# Redesigning a minibinder against a T9SS sorting domain protein

The target was a T9SS type A sorting domain-containing protein from Bacteroidota.

Target sequence, possibly a single domain of the protein: MIVSVHIEKKTNRLIVHHTECSANTIYDIYNSSGQIKLFGFLSSEPKTSIDISQLPKNGYFIQIITKGNVFRKAFKLE

Starting binder sequence: GARRTITLEAPLRDKNGNPLPVVIEVPADATARELFTAFREKVSGRINLSEPPFDDYLAAVDEIWDLADQ

The predicted pose of the binder on its target:
């Protein structure tokens, strides 16, 4: 289960707090045009930290996919 | 090690709506993470996750999970 998603501006990281997840839970970060810009996996620990320092200013979505569930959340880099 | 070639059955389409066959070549002992990385590198510049058919992308992901369980 995804608990929260927020930007940590001091470090330029997207912080995902989650509960225990199945192995190989994946994420995609895509821009407002639908293009995948980053991808990876959730940590086995209940916090995943994603380096977003190279993403240009834009609107984005993070999509997290588990078996039987998809979570999506918009975020904006200004 | 031996290598394997995987052609995904999921009927992905590119940004223009044209069929996008996805063929992945990986070591025969590739992990789930290696499979997903190869898949996402093949599609990341070619698909639009904001457009239908998003269900086909989910089907591709499920297909990779099933392959990883073998």

All structures and effects on binding described here were predicted by computer, and none was measured.

1. The first step made two changes to the starting binder, Arg40→Leu and Tyr57→Trp. Arg40, in the first helix, had formed a salt bridge with target Asp28, hydrogen-bonded to the backbone of Tyr27 and Gly40, and lain against Ile26 and Phe39. Binder Tyr57, in the second helix, had hydrogen-bonded to the same aspartate and touched target Ile65. Predicted affinity decreased sharply, so the starting design remained the incumbent, the best so far. The variant could not be placed reliably on the target, perhaps because Asp28 had lost both polar partners.

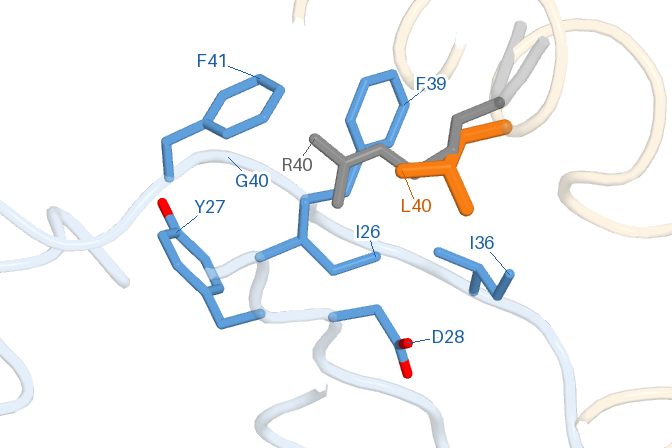
Arg40→Leu near target Ile26, Asp28 and Phe39, with the old side chain gray, the new one orange and target residues blue. Each close-up shows one of several predicted models, with close polar atoms joined by dashes; some don't hold up in repeat predictions, and the text doesn't count them.

2. Next came Gly45→Asp and Asn48→Ser. Gly45, in the first helix, had no lasting target contact, while Asn48, in the loop between the helices, hydrogen-bonded to the backbone of target Ser33. The pair was predicted to strengthen binding and was carried forward. Serine kept the hydrogen bond and aspartate found no steady partner, so the contacts did not explain the gain.

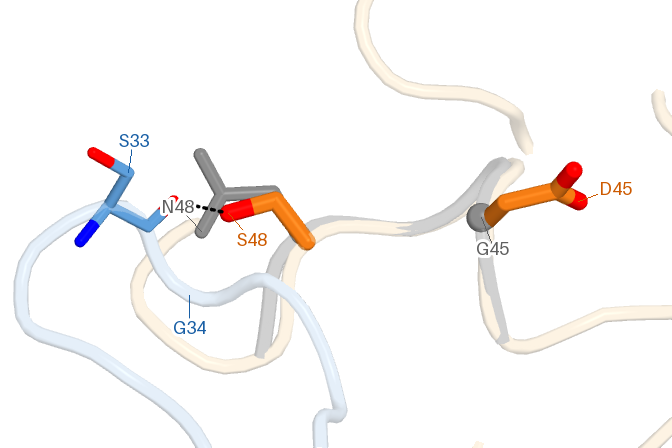
Asn48→Ser and Gly45→Asp, with target Ser33 and Gly34.

3. Arg40→Ala was combined with Trp65→Arg. Arg40 had paired with target Asp28, and Trp65, in the second helix, had rested on target Asn24, Ile65, Thr66 and Lys67 while hydrogen-bonding to the Asn24 backbone. Predicted affinity decreased, and the incumbent stayed. Ala40 touched only target Phe39, while Arg65 met target Thr66 and bonded to the Ile65 backbone. Losing the Asp28 salt bridge was a plausible cause, though another, from binder Asp69 to target Lys67, also disappeared.

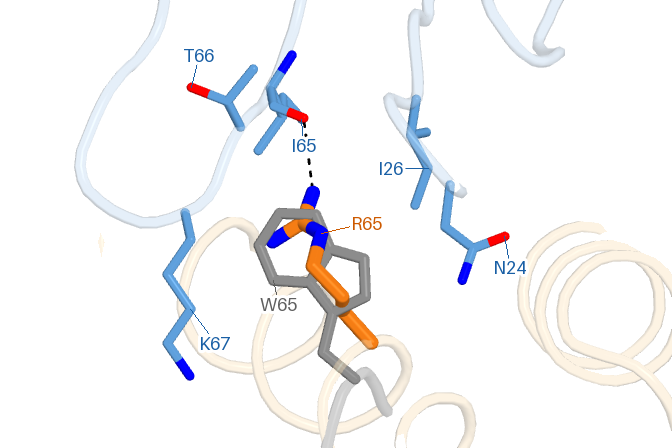
Trp65→Arg beside target Asn24, Ile65, Thr66 and Lys67.

4. This step introduced Arg33→Leu, Glu41→Asp and Leu58→Gln. In the first helix, Arg33 had leaned on target Phe41 and Glu41 had grazed target Phe39. In the second, Leu58 had sat against target Ile65 and Val70. The set was predicted to be very damaging and was dropped. Leu33 preserved its contact, but Asp41 had no steady one and Gln58 only skimmed the surface. A polar amide probably suited that hydrophobic patch poorly, although it was not tested alone.

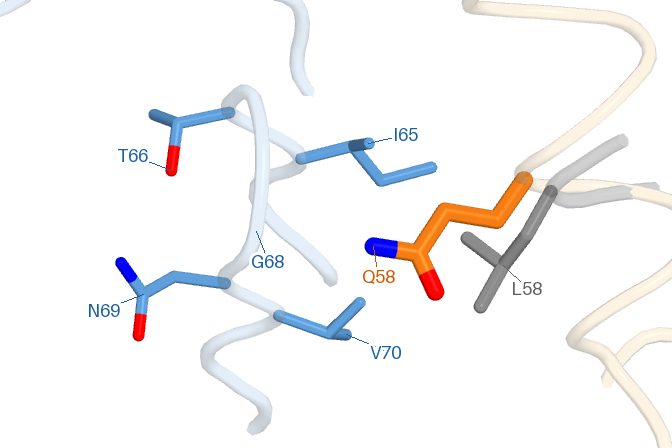
Leu58→Gln with target Ile65, Thr66 and Val70.

5. Arg40→Pro, Leu49→Phe and Trp65→Tyr were tried together. Arg40 had engaged target Asp28, and Trp65 target Asn24 and Ile65 through Lys67. The loop residue Leu49 had nestled among target Asp28, Tyr30 and Ile36, with a backbone hydrogen bond to Gly34. Binding was predicted to weaken greatly, leaving the incumbent in place. Phe49 and Tyr65 retained most of the earlier contacts, but Pro40 reached only target Phe39. Proline removed the salt bridge and, lacking a backbone NH, may also have strained the helix.

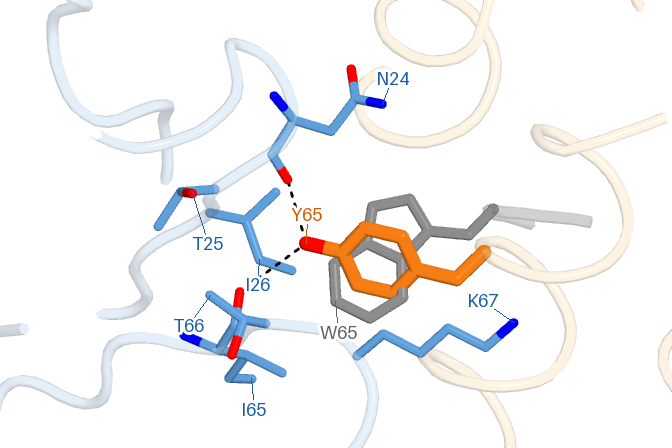
Trp65→Tyr near target Asn24, Ile65, Thr66 and Lys67.

6. The changes here were Ala32→Ser and Leu49→Ile. Ala32, in the first helix, had brushed target Asn24, and Leu49 had contacted target Asp28, Tyr30, Gly34 and Ile36. The pair was predicted to weaken binding and was not kept. Ser32 gained a hydrogen bond to Asn24 and Ile49 kept all of leucine's partners, so the contacts offered no clear reason. Isoleucine branches closer to the backbone and may have fitted less comfortably.

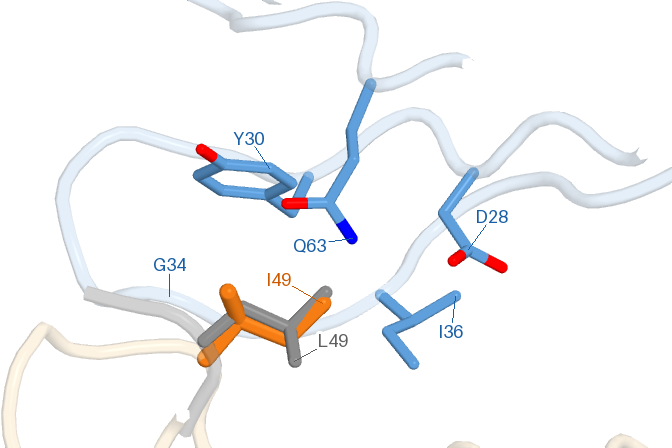
Leu49→Ile among target Asp28, Tyr30, Gly34 and Ile36.

7. Ser50→Asn accompanied Tyr57→Leu. From the loop, Ser50 had hydrogen-bonded to the backbone of target Ser33, while Tyr57 had bonded to target Asp28 and touched Ile65. A large decrease in predicted affinity followed, and the incumbent stood. Asn50 made no lasting contact, Leu57 scarcely reached target Asp28 and Gln63, and binder Arg40 lost its hold on target Ile26 and Tyr27. Leucine lacks tyrosine's reach and hydroxyl, which probably loosened the network around Asp28.

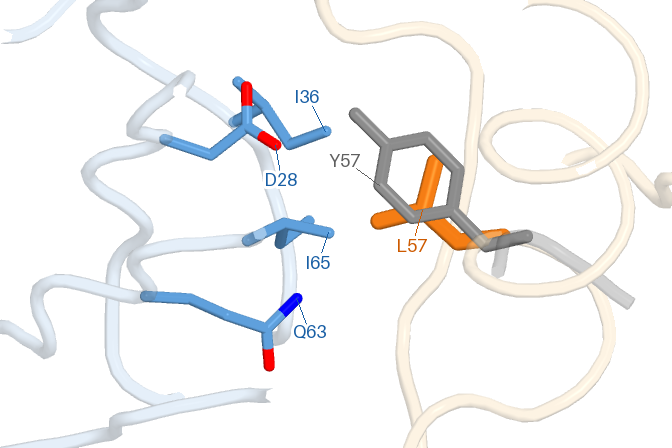
Tyr57→Leu with target Asp28, Gln63 and Ile65.

8. Arg33→Glu and Phe54→Tyr followed. Arg33 had lain against target Phe41, and Phe54, in the second helix, against target Gln63 and Val70. The changes were predicted to be tolerated but brought no clear gain, so neither was kept. Glu33 still touched Phe41, and Tyr54 hydrogen-bonded to target Gln63 and Arg72. Charge at position 33 seemed to matter little, and the new hydrogen bonds may only have replaced bonds to water.

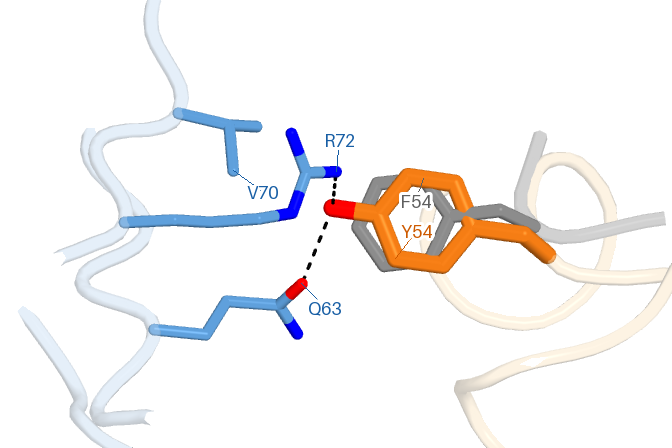
Phe54→Tyr beside target Gln63, Val70 and Arg72.

9. This step combined Ser44→Ala, Ser50→Arg and Trp65→Arg. Ser44, in the first helix, had touched target Ile36, Ser50 had bonded to target Ser33, and Trp65 had covered target Asn24 and Ile65 through Lys67. Predicted affinity increased, and this design became the incumbent. Ala44 contacted both Ile36 and Phe39 of the target, Arg50 grazed target Ser33 and Gly34, and Arg65 hydrogen-bonded to the target backbone at Asn24 and Ile65. Alanine plausibly suited both its helix and its nonpolar neighbors, though no single change could be credited. The result also pointed to Arg40→Ala as the likelier liability in step 3.

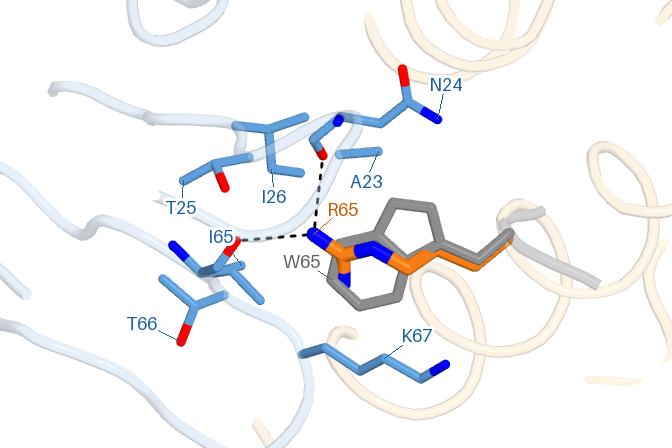
Trp65→Arg with target Ala23, Asn24, Ile65 and Lys67.

10. Arg40→Ile was paired with Leu49→Ile. Both original residues had contacted target Asp28, arginine through its salt bridge and leucine from its seat beside target Tyr30 and Ile36. The pair was predicted to weaken binding severely and was discarded. Ile40 touched only target Phe39, and neither isoleucine reached Asp28. Leaving that carboxylate without its positive partner was probably costly, and Ile49 may have added to the loss.

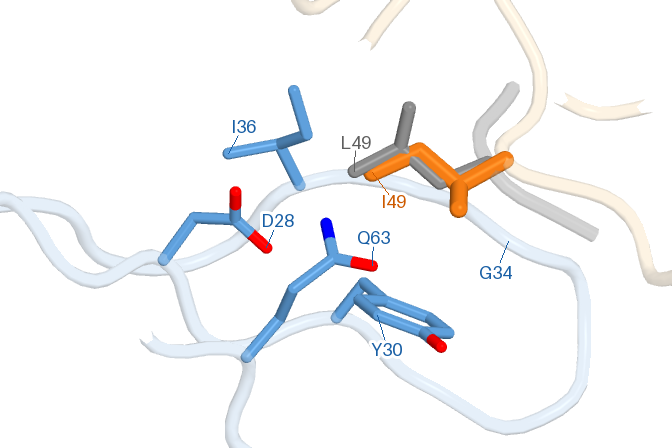
Leu49→Ile near target Asp28, Tyr30 and Ile36.

11. Val23→Ser altered the binder's second strand, and Pro53→Gly its second helix. Neither old residue had steadily touched the target. Together they were predicted to be advantageous, and both were adopted. The new residues also stayed off the interface, but binder Arg33 gained a hydrogen bond to the backbone of target Ala23, the Ala44 backbone bonded to target Gln35, and Leu49 settled against target Gly34. A small adjustment of the scaffold may have repositioned the binding surface.

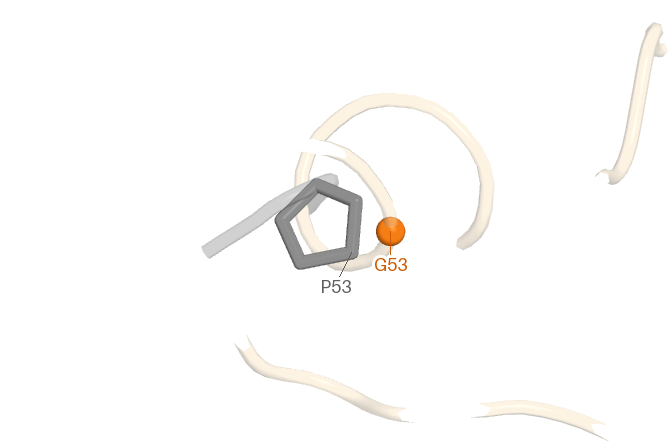
Pro53→Gly, with no target residue close enough to be drawn.

12. Ala10→Lys, Lys15→Val and Ala32→Glu came next. Of the two loop residues, Ala10 had no steady partner and Lys15 hydrogen-bonded to target Gln35, while Ala32 touched target Asn24. Predicted affinity was essentially unchanged, and the incumbent was retained. Lys10 and Val15 made no lasting contact, and Glu32 added a hydrogen bond to Asn24. Gains and losses may have cancelled, or each may have been small.

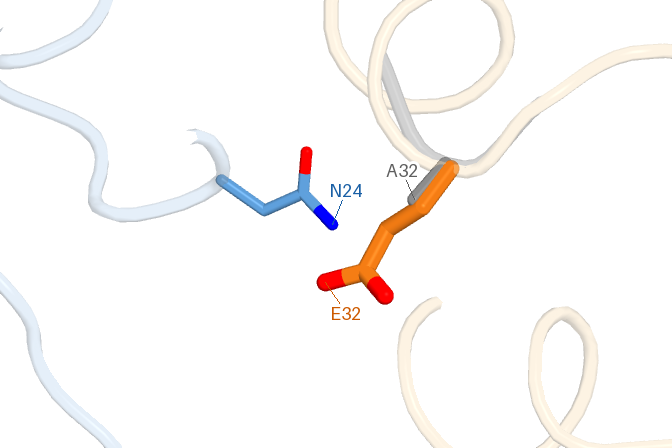
Ala32→Glu beside target Asn24.

13. The next pair was Leu49→Arg and Val61→Glu. Leu49 had fitted against target Tyr30, Gly34 and Ile36, and Val61, in the second helix, against target Ile26 and Ile65. The combination was predicted to be highly damaging and was rejected. No dependable bound arrangement emerged. Burying charges against these largely nonpolar surfaces probably cost too much, although either change could have dominated.

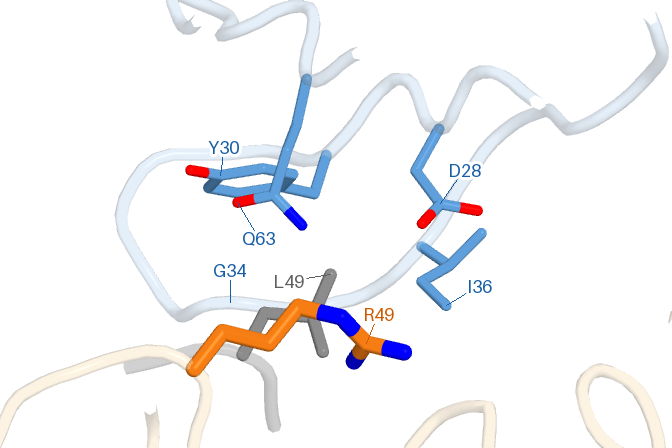
Leu49→Arg with target Asp28, Tyr30, Gly34 and Ile36.

14. Ile47→Tyr and Ser48→His were joined by the reversal Arg65→Trp. In the loop, Ile47 had touched target Ile36 and Ser48 had bonded to the target backbone at Ser33, as Arg65 had at Asn24 and Ile65. Predicted affinity fell steeply, so the incumbent remained. Tyr47 made only glancing contact, His48 kept its bond while pressing on target Gly34 and Gln35, and Trp65 traded hydrogen bonds for packing. Binder Lys15 and Ala44 lost their bonds to Gln35. Since earlier incumbents had accommodated Trp65, crowding in the loop seemed the likelier cause.

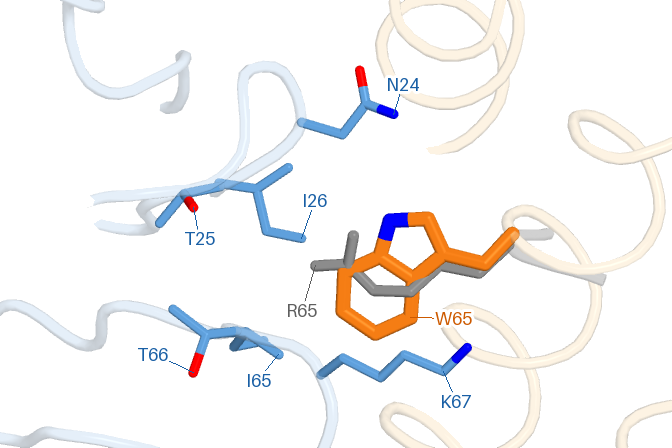
Arg65→Trp near target Asn24, Ile65, Thr66 and Lys67.

15. Glu41→Asp was tried with Arg50→Trp. In the incumbent, Glu41 rested on target Phe39 and Arg50 on target Ser33. Binding was predicted to weaken substantially, and neither change was kept. The shorter Asp41 hardly reached Phe39, whereas Trp50 spread over target Ser32, Ser33, Gly34 and Phe61 and bonded to the Ser32 backbone. The bonds to target Gln35 vanished, suggesting that the new contacts came at the expense of the existing fit. Asp41, also present in step 4, may have contributed.

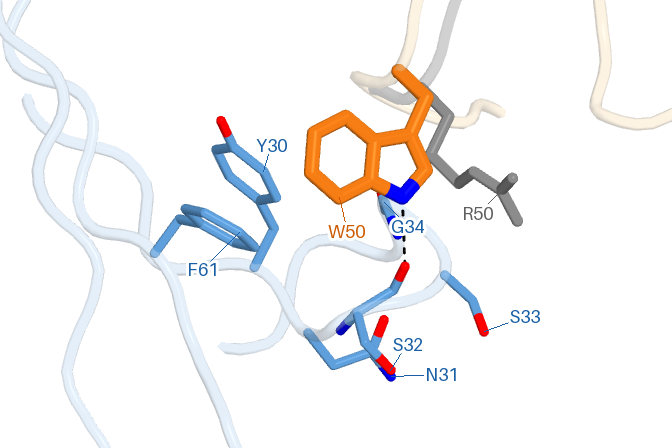
Arg50→Trp with target Ser32, Ser33, Gly34 and Phe61.

16. This step made Arg40→Met and Leu58→Phe. Arg40 had linked target Asp28 with the Tyr27 and Gly40 backbone, and Leu58 had covered target Ile65 and Val70. The incumbent stayed, because predicted affinity decreased greatly. Met40 lay against target Ile36 and Phe39 without polar bonds, while Phe58 kept leucine's contacts and added target Gln63. Methionine's length apparently could not substitute for arginine's charged tip, though the bulkier Phe58 may also have mattered.

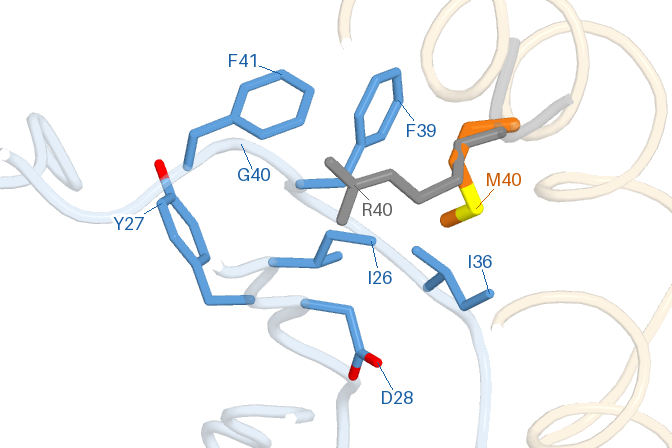
Arg40→Met among target Tyr27, Asp28, Ile36 and Phe39.

17. Arg40→Leu returned, this time with Val61→Ile. Arg40 had held target Asp28 and the nearby backbone, and Val61 had touched target Ile26 and Ile65. The pair was predicted to be damaging and was set aside. Ile61 preserved valine's contacts, whereas Leu40 kept only target Phe39, again suggesting that arginine's polar interactions were the main loss.

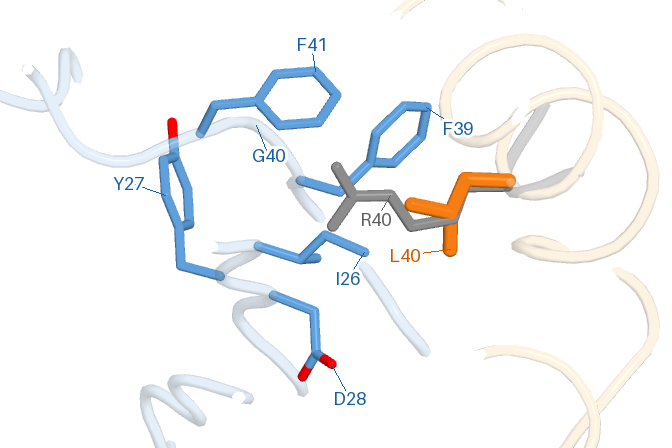
Arg40→Leu beside target Tyr27, Asp28, Phe39 and Gly40.

The best design overall was the incumbent from step 11, predicted to bind far more strongly than the start. It carried Val23→Ser, Ser44→Ala, Gly45→Asp, Asn48→Ser, Ser50→Arg, Pro53→Gly and Trp65→Arg.

Final binder sequence: GARRTITLEAPLRDKNGNPLPVSIEVPADATARELFTAFREKVADRISLREPGFDDYLAAVDEIRDLADQ

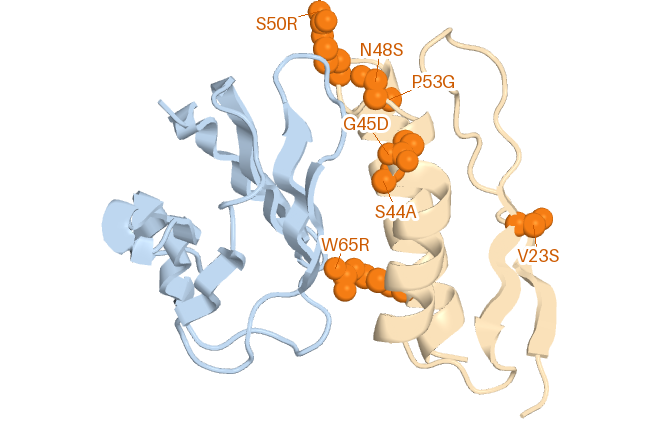
The whole final complex, with the target pale blue, the binder pale orange and side chains that differ from the start as orange spheres.

The predictions favored a binder that met target Asp28 with both Arg40 and Tyr57, supplying a positive charge and a hydroxyl. Around this polar center they favored hydrophobic side chains: Phe36 on target Ile26 and Phe41, Ile47 on target Ile36, Leu49 on target Tyr30 and Ile36, Leu58 on target Ile65 and Val70, and Val61 on target Ile26 and Ile65. The preferred combinations also had small residues at binder positions 44 and 48 and an arginine at 65 that bonded to the target backbone. Positions 33 and 54 allowed some variation, and changes away from the interface could help.

The predictions disfavored every design that replaced Arg40, Leu49 or Tyr57, as well as those with polar residues at binder positions 58 or 61, aspartate at 41, or aromatic rings at 47, 48 or 50. Because changes always came in groups, these preferences remained inferences. Overall, preserving the Asp28 network and its snug hydrophobic surroundings appeared to count for more than adding contacts.